How does a binder grip a surface where acidic and basic side chains surround a few greasy ones? It has to cover the nonpolar groups while leaving each nearby charge a partner or access to water. That is the problem posed by this site, formed by helices and loops of an unannotated protein from an Actinomycetota bacterium.

Target sequence: MPYKNVELLINGMEDLPEYRLTLCSKVDPKRREQLLASSSQEVRSRIVFVNGMSEANYSEILDDSFALVTASKDEGFGIPVIEAMSRSIPVVLSDIPIFREVASAAGRFFNPDSPSVFALAIKSLEEIGSWQKASKTSLERAKAFSWDDSAGKLNLLIQGLRD

Starting nanobody: QVQLQESGGGLVQAGGSLRLSCAAAGRTSGIKDMGWFRQAPGKEREFVGTMRLSFSLTYYADSVKGRFIISRDNAKNTVYLQMNSLKPEDTAVYYCAAPRGSSPEPEDYQYWGQGTQVTVSS

Here is the predicted structure of the unmutated complex.
């Protein structure tokens, strides 16, 4: 799961007081404390860790999410980005080549070194009509990725990510 | 299966206000968006506005921006259309609608109410 550079996302939450950040990956308690070490109690109260998640539970969380976000500075796996887009969820992504390739025009990209730029990207979706347009663009982009659980579409995605 | 029921239509003078309601019943847990459409006599049905329910995020047709406000009541599974500064050209049958699933696309709206008449006199 792309929780690399998660500290940047957590720091950006200072500028997003009406939002929660849900991390859908297994993070042991020591790492949780490390990730939250520099956070205020107010920010900590809005960070949610979810472990042991079934695919059905993940899909439900994703369907109720404002956006999928990642601040990865290196090859993050693109499957979560594609999954979010296929469910009409906007994606807000660090500006790295693989995420630009996967999301293309559907992505909102931010400098992975700037928490404030991440927060501004999230806030840009709050303008009337912006969220719906981003949601539509995500869905349209996801159609470029053919997907058959039995037929190896995972290989196609991996090849695109490694180019 | 989802049933949608509009109410609140009627006759109002130009410049006046009217509030429509759309109550959802049935299997509503999968409904993520609700929208409003209208159809004037002899015209095609046109989009009015929509709301992403989880965040109350709204989007409106240009013809109604600034005059119409969509809101909701979580406790009653009800979405409202507050229509202000009404004009005679707002006269139409108003429908609430919802897509099957979580699509933001108006053309994916599959559940429709019966409609409520709004008439704006000059």
């Amino acid at each position: 799961m792309p929780y690399k550079n998660v500290e940047l996302l957590i720091n950006g939450m200072e500028d997003l007081p009406e939002y929660r950040l849900t991390l859908c990956s297994k993070v042991d308690p020591k790492r949780r404390e490390q990730l939250l070490a520099s956070s205020s109690q107010e920010v900590r109260s809005r960070i949610v860790f979810v472990n042991g998640m079934s695919e059905a539970n993940y899909s439900e969380i994703l369907d109720d999410s404002f956006a999928l976000v990642t601040a990865s500075k290196d090859e993050g796996f693109g499957i979560p980005v594609i999954e979010a887009m296929s469910r009409s969820i906007p994606v807000v992504l660090s500006d790295i080549p693989i995420f630009r390739e996967v999301a293309s025009a559907a992505g909102r990209f931010f400098n992975p070194d700037s928490p404030s730029v991440f927060a501004l990207a999230i806030k840009s979706l709050e303008e009337i009509g912006s969220w719906q347009k981003a949601s539509k663009t995500s869905l349209e982009r996801a159609k470029a990725f053919s997907w058959d659980d039995s037929a190896g579409k995972l290989n196609l995605l991996i090849q695109g990510l490694r180019d | 299966q989802v049933q949608l029921q509009e109410s609140g239509g009627g006759l109002v003078q130009a410049g006046g206000s009217l509030r429509l309601s759309c109550a959802a019943a049935g299997r509503t847990s999968g409904i993520k968006d609700m929208g409003w459409f209208r159809q004037a006599p002899g015209k095609e049905r046109e989009f009015v506005g929509t709301m992403r329910l989880s965040f109350s995020l709204t989007y409106y047709a240009d013809s109604v921006k600034g005059r119409f406000i969509i809101s909701r009541d979580n406790a009653k599974n009800t979405v409202y259309l507050q229509m202000n500064s009404l004009k005679p050209e707002d006269t139409a049958v108003y429908y609430c609608a919802a897509p099957r699933g979580s699509s933001p696309e108006p053309e994916d709206y599959q559940y429709w109410g019966q409609g409520t008449q709004v008439t704006v006199s000059s």

All structures and binding outcomes here are computed, not measured. Numbering runs sequentially along each chain and follows no antibody scheme. Every swap is in the binder, and each mutant is compared with the working design, the best so far, beginning with the starting nanobody.

What does R52E + L57F do in CDR2?

Result: The mutant is a poorer predicted binder, with no reliable pose. Binder Arg52 normally hydrogen-bonds to the backbone of target Asp63 and lies against Trp131, while binder Leu57 touches target Phe66 and Trp131. A glutamate may be repelled near Asp63, though either swap could be responsible.

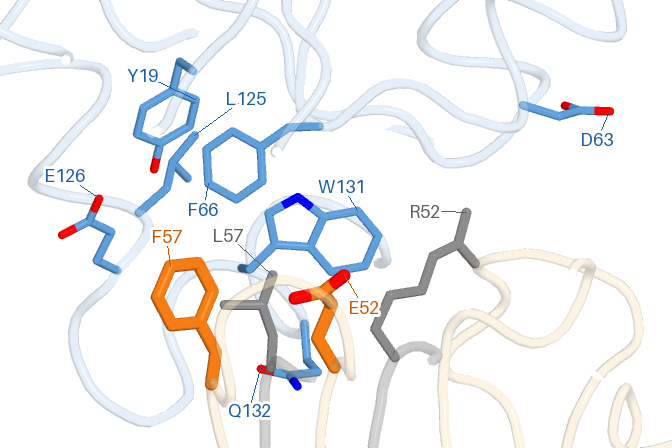
R52E + L57F near target Asp63, Phe66 and Trp131, with old side chains gray, new ones orange and target residues blue. Dashes in these pictures mark polar contacts in a single prediction; the text follows the consensus of the predictions, so the two can differ.

How does K32Y + F55Y + L57I fare?

Result: This too is a poorer predicted binder, and its placement is uncertain. Tyrosine cannot keep the salt bridge from CDR1 Lys32 to target Asp64, and the other swaps alter residues resting on target Phe66.

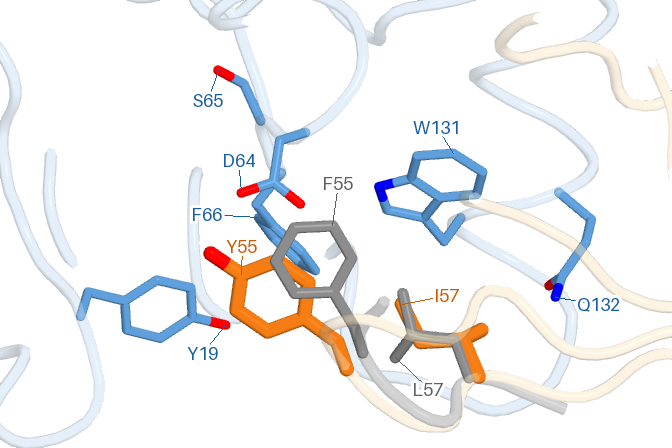
F55Y + L57I beside target Asp64, Ser65, Phe66 and Trp131.

What about D33N + S102T, in CDR1 and CDR3?

Result: It is a far better predicted binder and becomes the working design. Binder Ser102 only grazes target Arg87 and Ser88, whereas Thr102 sits against Asp63 and hydrogen-bonds to the Arg87 backbone. Threonine's added methyl may help seat the hydroxyl. Position 33 has no lasting contact either way, but removing its charge could also help. Elsewhere, binder Ser54 gains a hydrogen bond to target Asp64, while binder residues 57 and 58 lose their backbone hydrogen bonds.

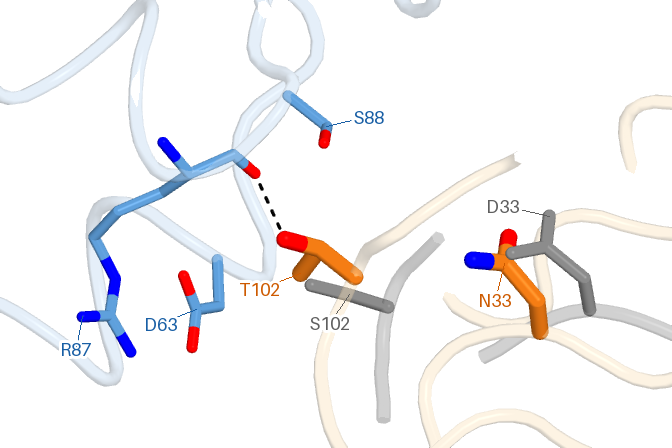
D33N + S102T with target Asp63, Arg87 and Ser88.

What follows from R52V + T58L?

Result: The pair gives a far poorer predicted binder that cannot be placed with confidence. Binder Thr58 merely brushes target Gln132, so suspicion falls on Val52, which lacks arginine's reach and hydrogen-bonding side chain.

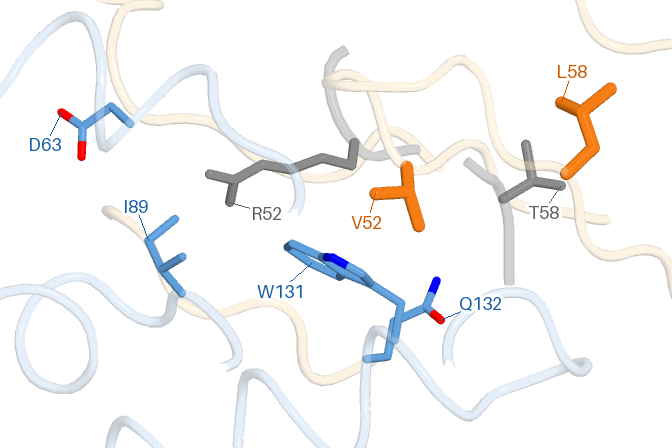
R52V + T58L near target Asp63, Trp131 and Gln132.

How does S29G + F55G compare?

Result: It is a far poorer predicted binder, without a dependable pose. Binder Ser29 has no steady contact, but Phe55 rests on target Phe66 and Trp131. Losing that ring and loosening the loops with glycine may both be costly.

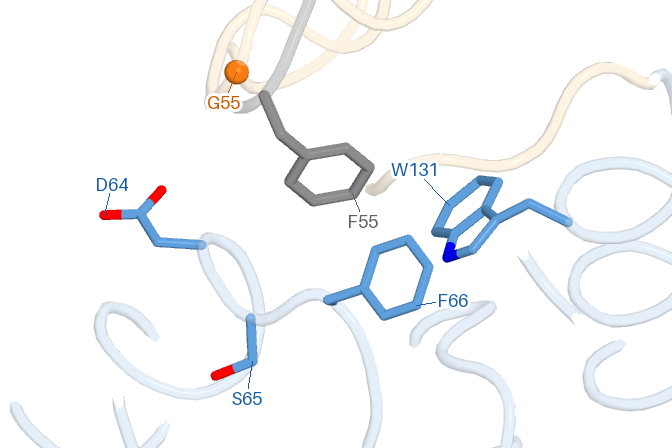
F55G beside target Phe66 and Trp131.

What happens with R52Y + S103D + E105F?

Result: A far poorer predicted binder emerges, its pose unresolved. Besides replacing Arg52, it changes CDR3, where Ser103 skims target Ser88 and Leu139, and Glu105 leans on target Lys136. These effects cannot be separated.

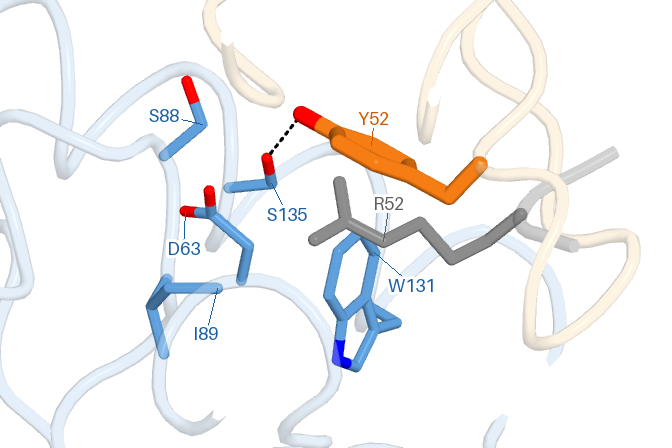
R52Y among target Asp63, Ser88 and Trp131.

And with L57F + T58I + P104L?

Result: This mutant is a far poorer predicted binder and finds no convincing position. In the working design, Leu57 meets target Trp131 and Pro104 meets target Lys136. Extra bulk at 57 or the loss of proline's stiffness could disturb that fit.

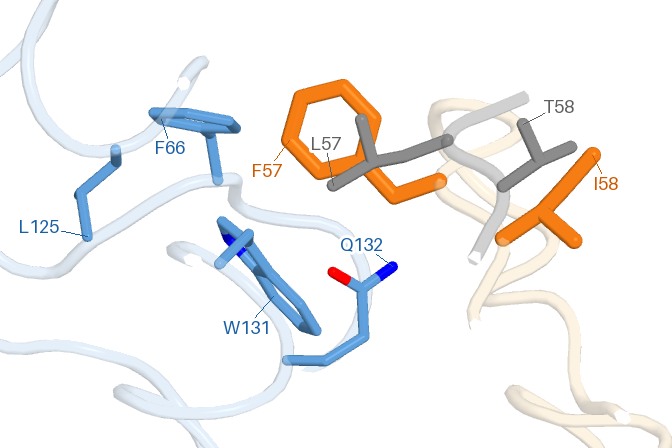
L57F + T58I near target Phe66, Trp131 and Gln132.

What is the effect of S29P + S54R?

Result: The swaps make a far poorer predicted binder, with no trustworthy pose. Arginine might seem a natural partner for target Asp64, but the small binder Ser54 already hydrogen-bonds there, and a long side chain may not fit. Proline could also distort CDR1.

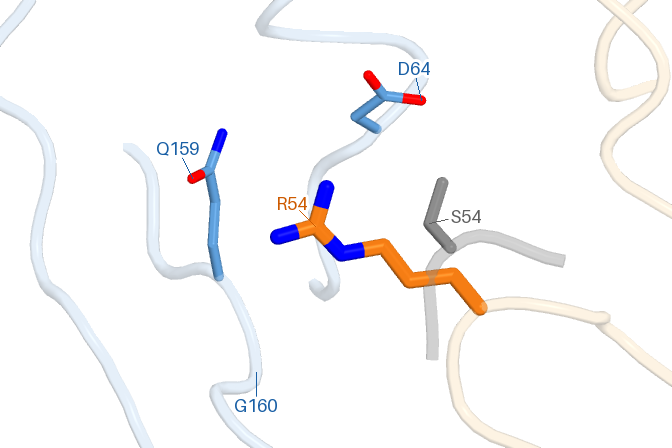
S54R with target Asp64, Gln159 and Gly160.

Where does L57A + T58M + Y59M lead?

Result: It yields a better predicted binder, and all three swaps are carried forward. Binder Ala57 still touches target Trp131, and its backbone regains the hydrogen bond to Gln132. Binder Met58 restores the backbone pairing with target Gly129, while Met59 keeps tyrosine's contacts with target Gly129 and Gln132 and adds Lys133. Binder Thr50 and framework Tyr60 also come against target Gln132 and Ile128, respectively, although some packing is lost elsewhere. Together the swaps may let this strand lie closer to the target.

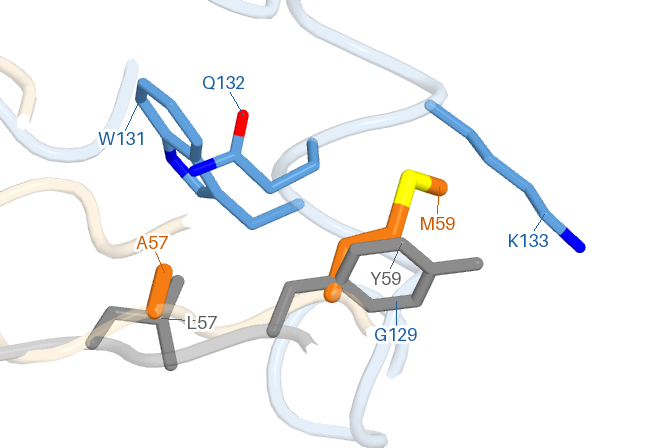
L57A + Y59M beside target Gly129, Trp131, Gln132 and Lys133.

What does K32R + F55Y change?

Result: Though both swaps are conservative, the mutant is a far poorer predicted binder. Binder Arg32 keeps the salt bridge to target Asp64. Binder Tyr55 hydrogen-bonds to the target backbone at Asp64 and Phe66 but gives up Trp131, and binder Ser54 loses its bond to Asp64. The new hydroxyl may draw the ring out of its aromatic seat.

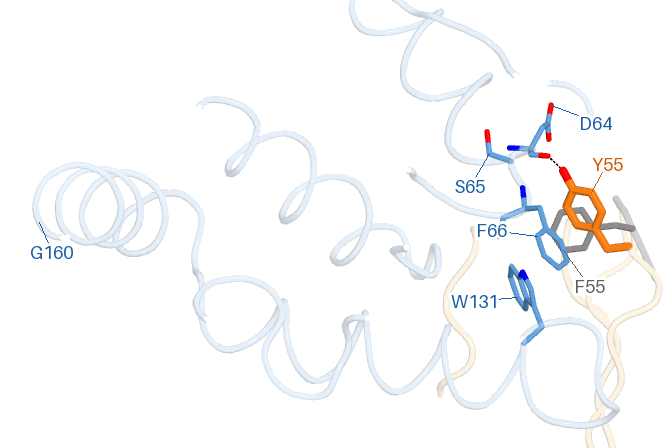
F55Y among target Asp64, Ser65, Phe66 and Trp131.

How does R52L + S54L + P104S turn out?

Result: It is a far poorer predicted binder whose placement remains unclear. Leucine side chains cannot make the hydrogen bonds to target Asp63 and Asp64, and serine offers less nonpolar surface than binder Pro104 to target Lys136 and Leu139.

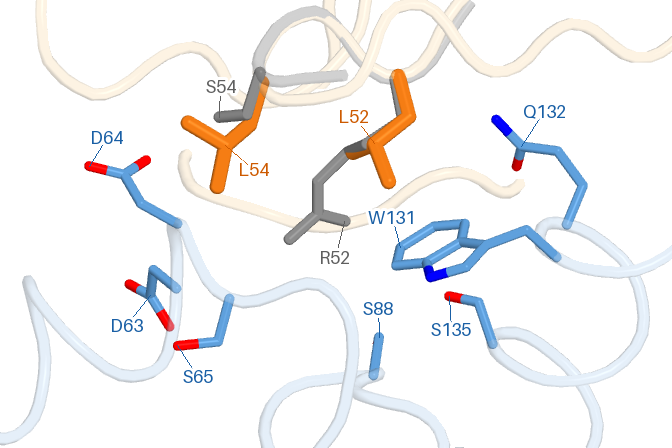
R52L + S54L laid onto the earlier design's pose, near target Asp63, Asp64 and Trp131.

What comes of S103F + E105R in CDR3?

Result: The outcome is a far poorer predicted binder, lacking a reliable pose. Binder Glu105 lies near target Glu140, so reversing its charge looks attractive, yet target Lys136 and Lys143 could repel arginine. Phenylalanine may also be too large where binder Ser103 skims the surface.

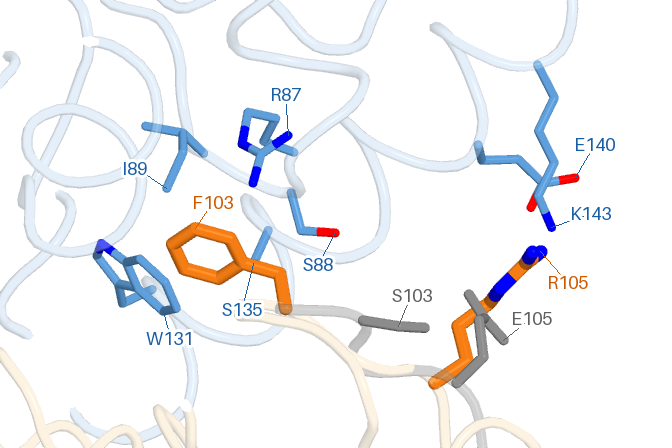
S103F + E105R laid onto the earlier design's pose, near target Ser88, Glu140 and Lys143.

How about R52T + F55Y?

Result: This is a far poorer predicted binder, again without a settled pose. Both original binder residues lie against target Trp131, so changing them together plausibly undermines the grip on that ring.

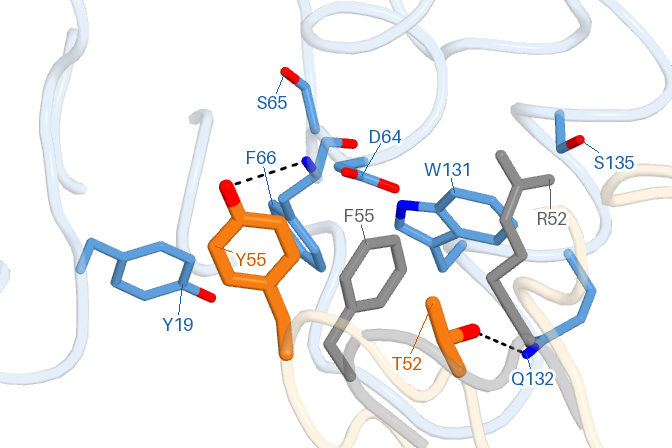
R52T + F55Y near target Asp64, Phe66 and Trp131.

What does M58A + S103V bring?

Result: It brings a far poorer predicted binder. Binder Ala58 retains the backbone bond to target Gly129. Binder Val103 now presses on target Leu139, but neighboring Pro104 loses both Lys136 and Leu139. Valine may displace the proline, although a cost from removing methionine cannot be excluded.

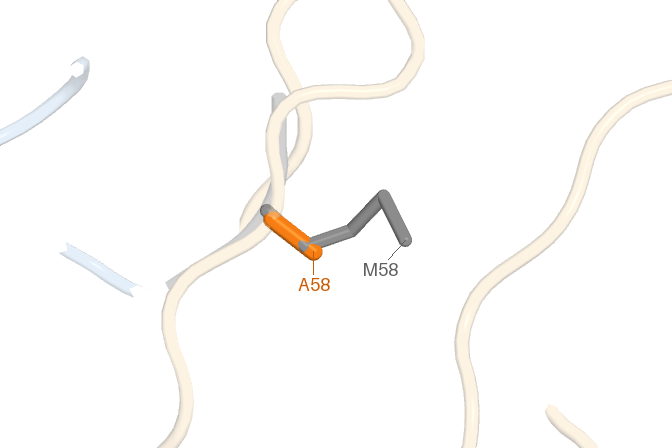
M58A, with no target residue close enough to be drawn.

How does S56G + E105L fare?

Result: The mutant is a better predicted binder and takes over as the working design. Binder Leu105 lies against target Lys136 and Leu139, replacing a carboxylate close to target Glu140. Trading repulsion for nonpolar contact is a likely explanation. Binder position 56 makes no steady contact before or after, though glycine could ease the CDR2 turn.

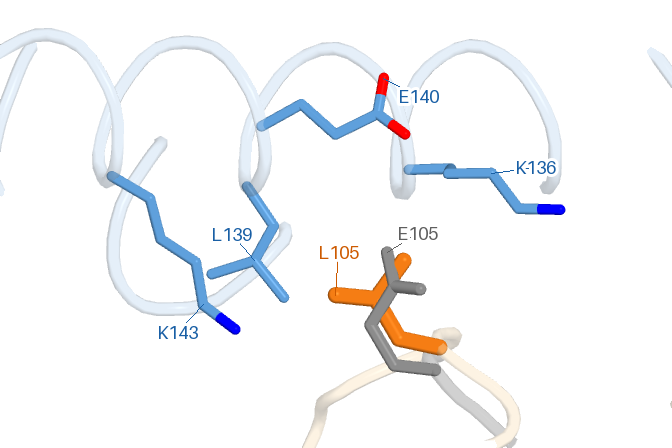
E105L beside target Lys136, Leu139, Glu140 and Lys143.

What happens with T50L + M58T?

Result: A far poorer predicted binder results, with no credible pose. In the working design, Thr50 touches target Gln132 and Met58 bonds to target Gly129 through its backbone. These contacts do not explain so large a loss.

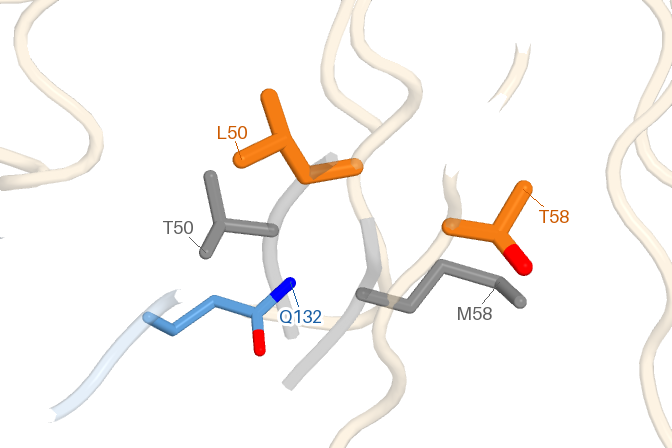
T50L + M58T with target Gln132.

And with T50L + Y109F + Q110V?

Result: It is about as good a predicted binder as the working design, which stays unchanged. Binder Leu50 keeps the contact with target Gln132, binder Asn33 gains a hydrogen bond to it, and CDR3 positions 109 and 110 make no lasting contact. Leu50 thus seems tolerable, which points to M58T as the likelier problem in the previous mutant.

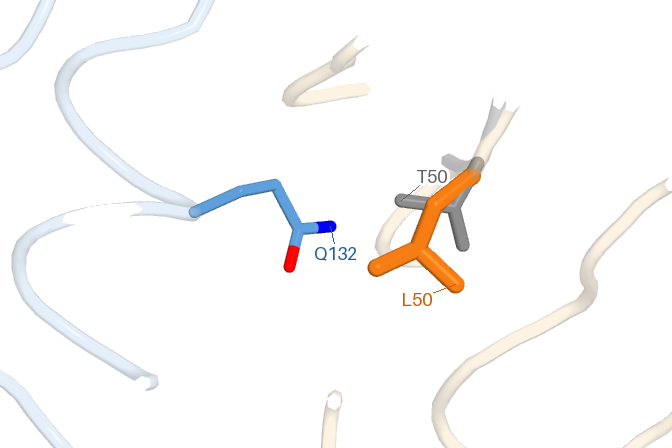
T50L beside target Gln132.

What does F55W + T102V + L105M do?

Result: It makes a far poorer predicted binder, despite added contacts. Binder Trp55 still covers target Phe66 and Trp131, Met105 extends to target Glu140, and Lys32 gains a salt bridge to target Glu60. However, binder Val102, lacking a hydroxyl, loses the hydrogen bond to target Arg87, and binder Ser54 loses its bond to Asp64. Those polar links may be worth more than the gains.

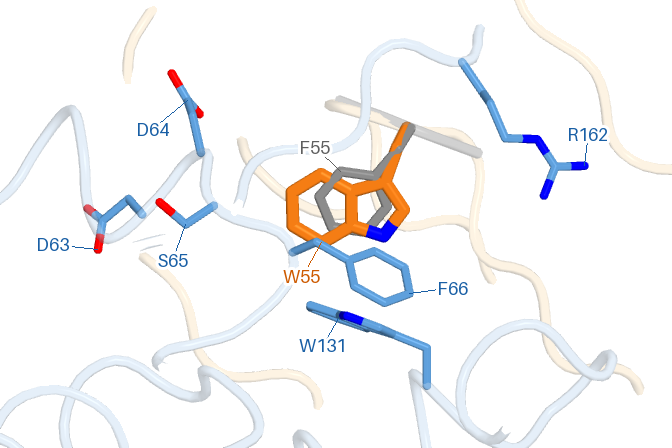
F55W among target Asp64, Ser65, Phe66 and Trp131.

The best design overall carries D33N + S56G + L57A + T58M + Y59M + S102T + E105L. It is a far better predicted binder than the starting nanobody, and its interface is modelled with moderate confidence.

Final sequence: QVQLQESGGGLVQAGGSLRLSCAAAGRTSGIKNMGWFRQAPGKEREFVGTMRLSFGAMMYADSVKGRFIISRDNAKNTVYLQMNSLKPEDTAVYYCAAPRGTSPLPEDYQYWGQGTQVTVSS

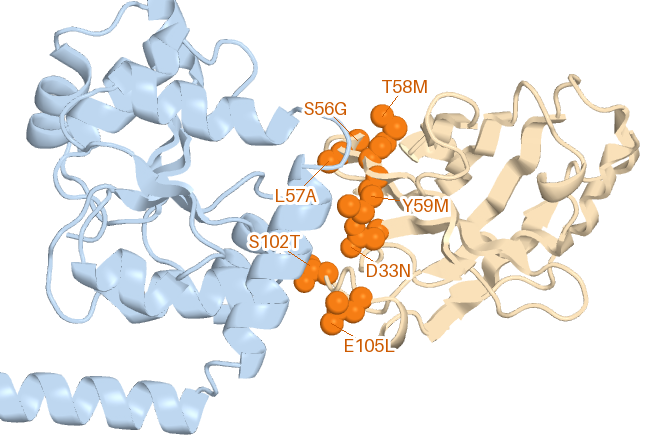
The final complex, with the target pale blue, the binder pale orange and side chains that differ from the start as orange spheres.

Around target Asp63 and Asp64, the predictions favor well-placed polar groups on the binder: Lys32 for a salt bridge, Arg52 and Ser54 for hydrogen bonds, and Thr102, which also bonds to the target's Arg87 backbone. Over target Phe66 and Trp131, they favor the plain ring of Phe55. Along target Gly129 to Lys133, they favor a small Ala57 followed by Met58 and Met59, with the binder backbone supplying hydrogen bonds. Against target Lys136 and Leu139, they favor nonpolar Pro104 and Leu105, with binder Asp108 pairing with target Lys143 nearby.

The predictions disfavor mutants that replace binder Arg52, Ser54, Phe55 or Pro104, enlarge Ser103, or put phenylalanine at 57, and they suggest avoiding either charge at 105. Because every mutant combines swaps, these preferences for single positions remain inferences.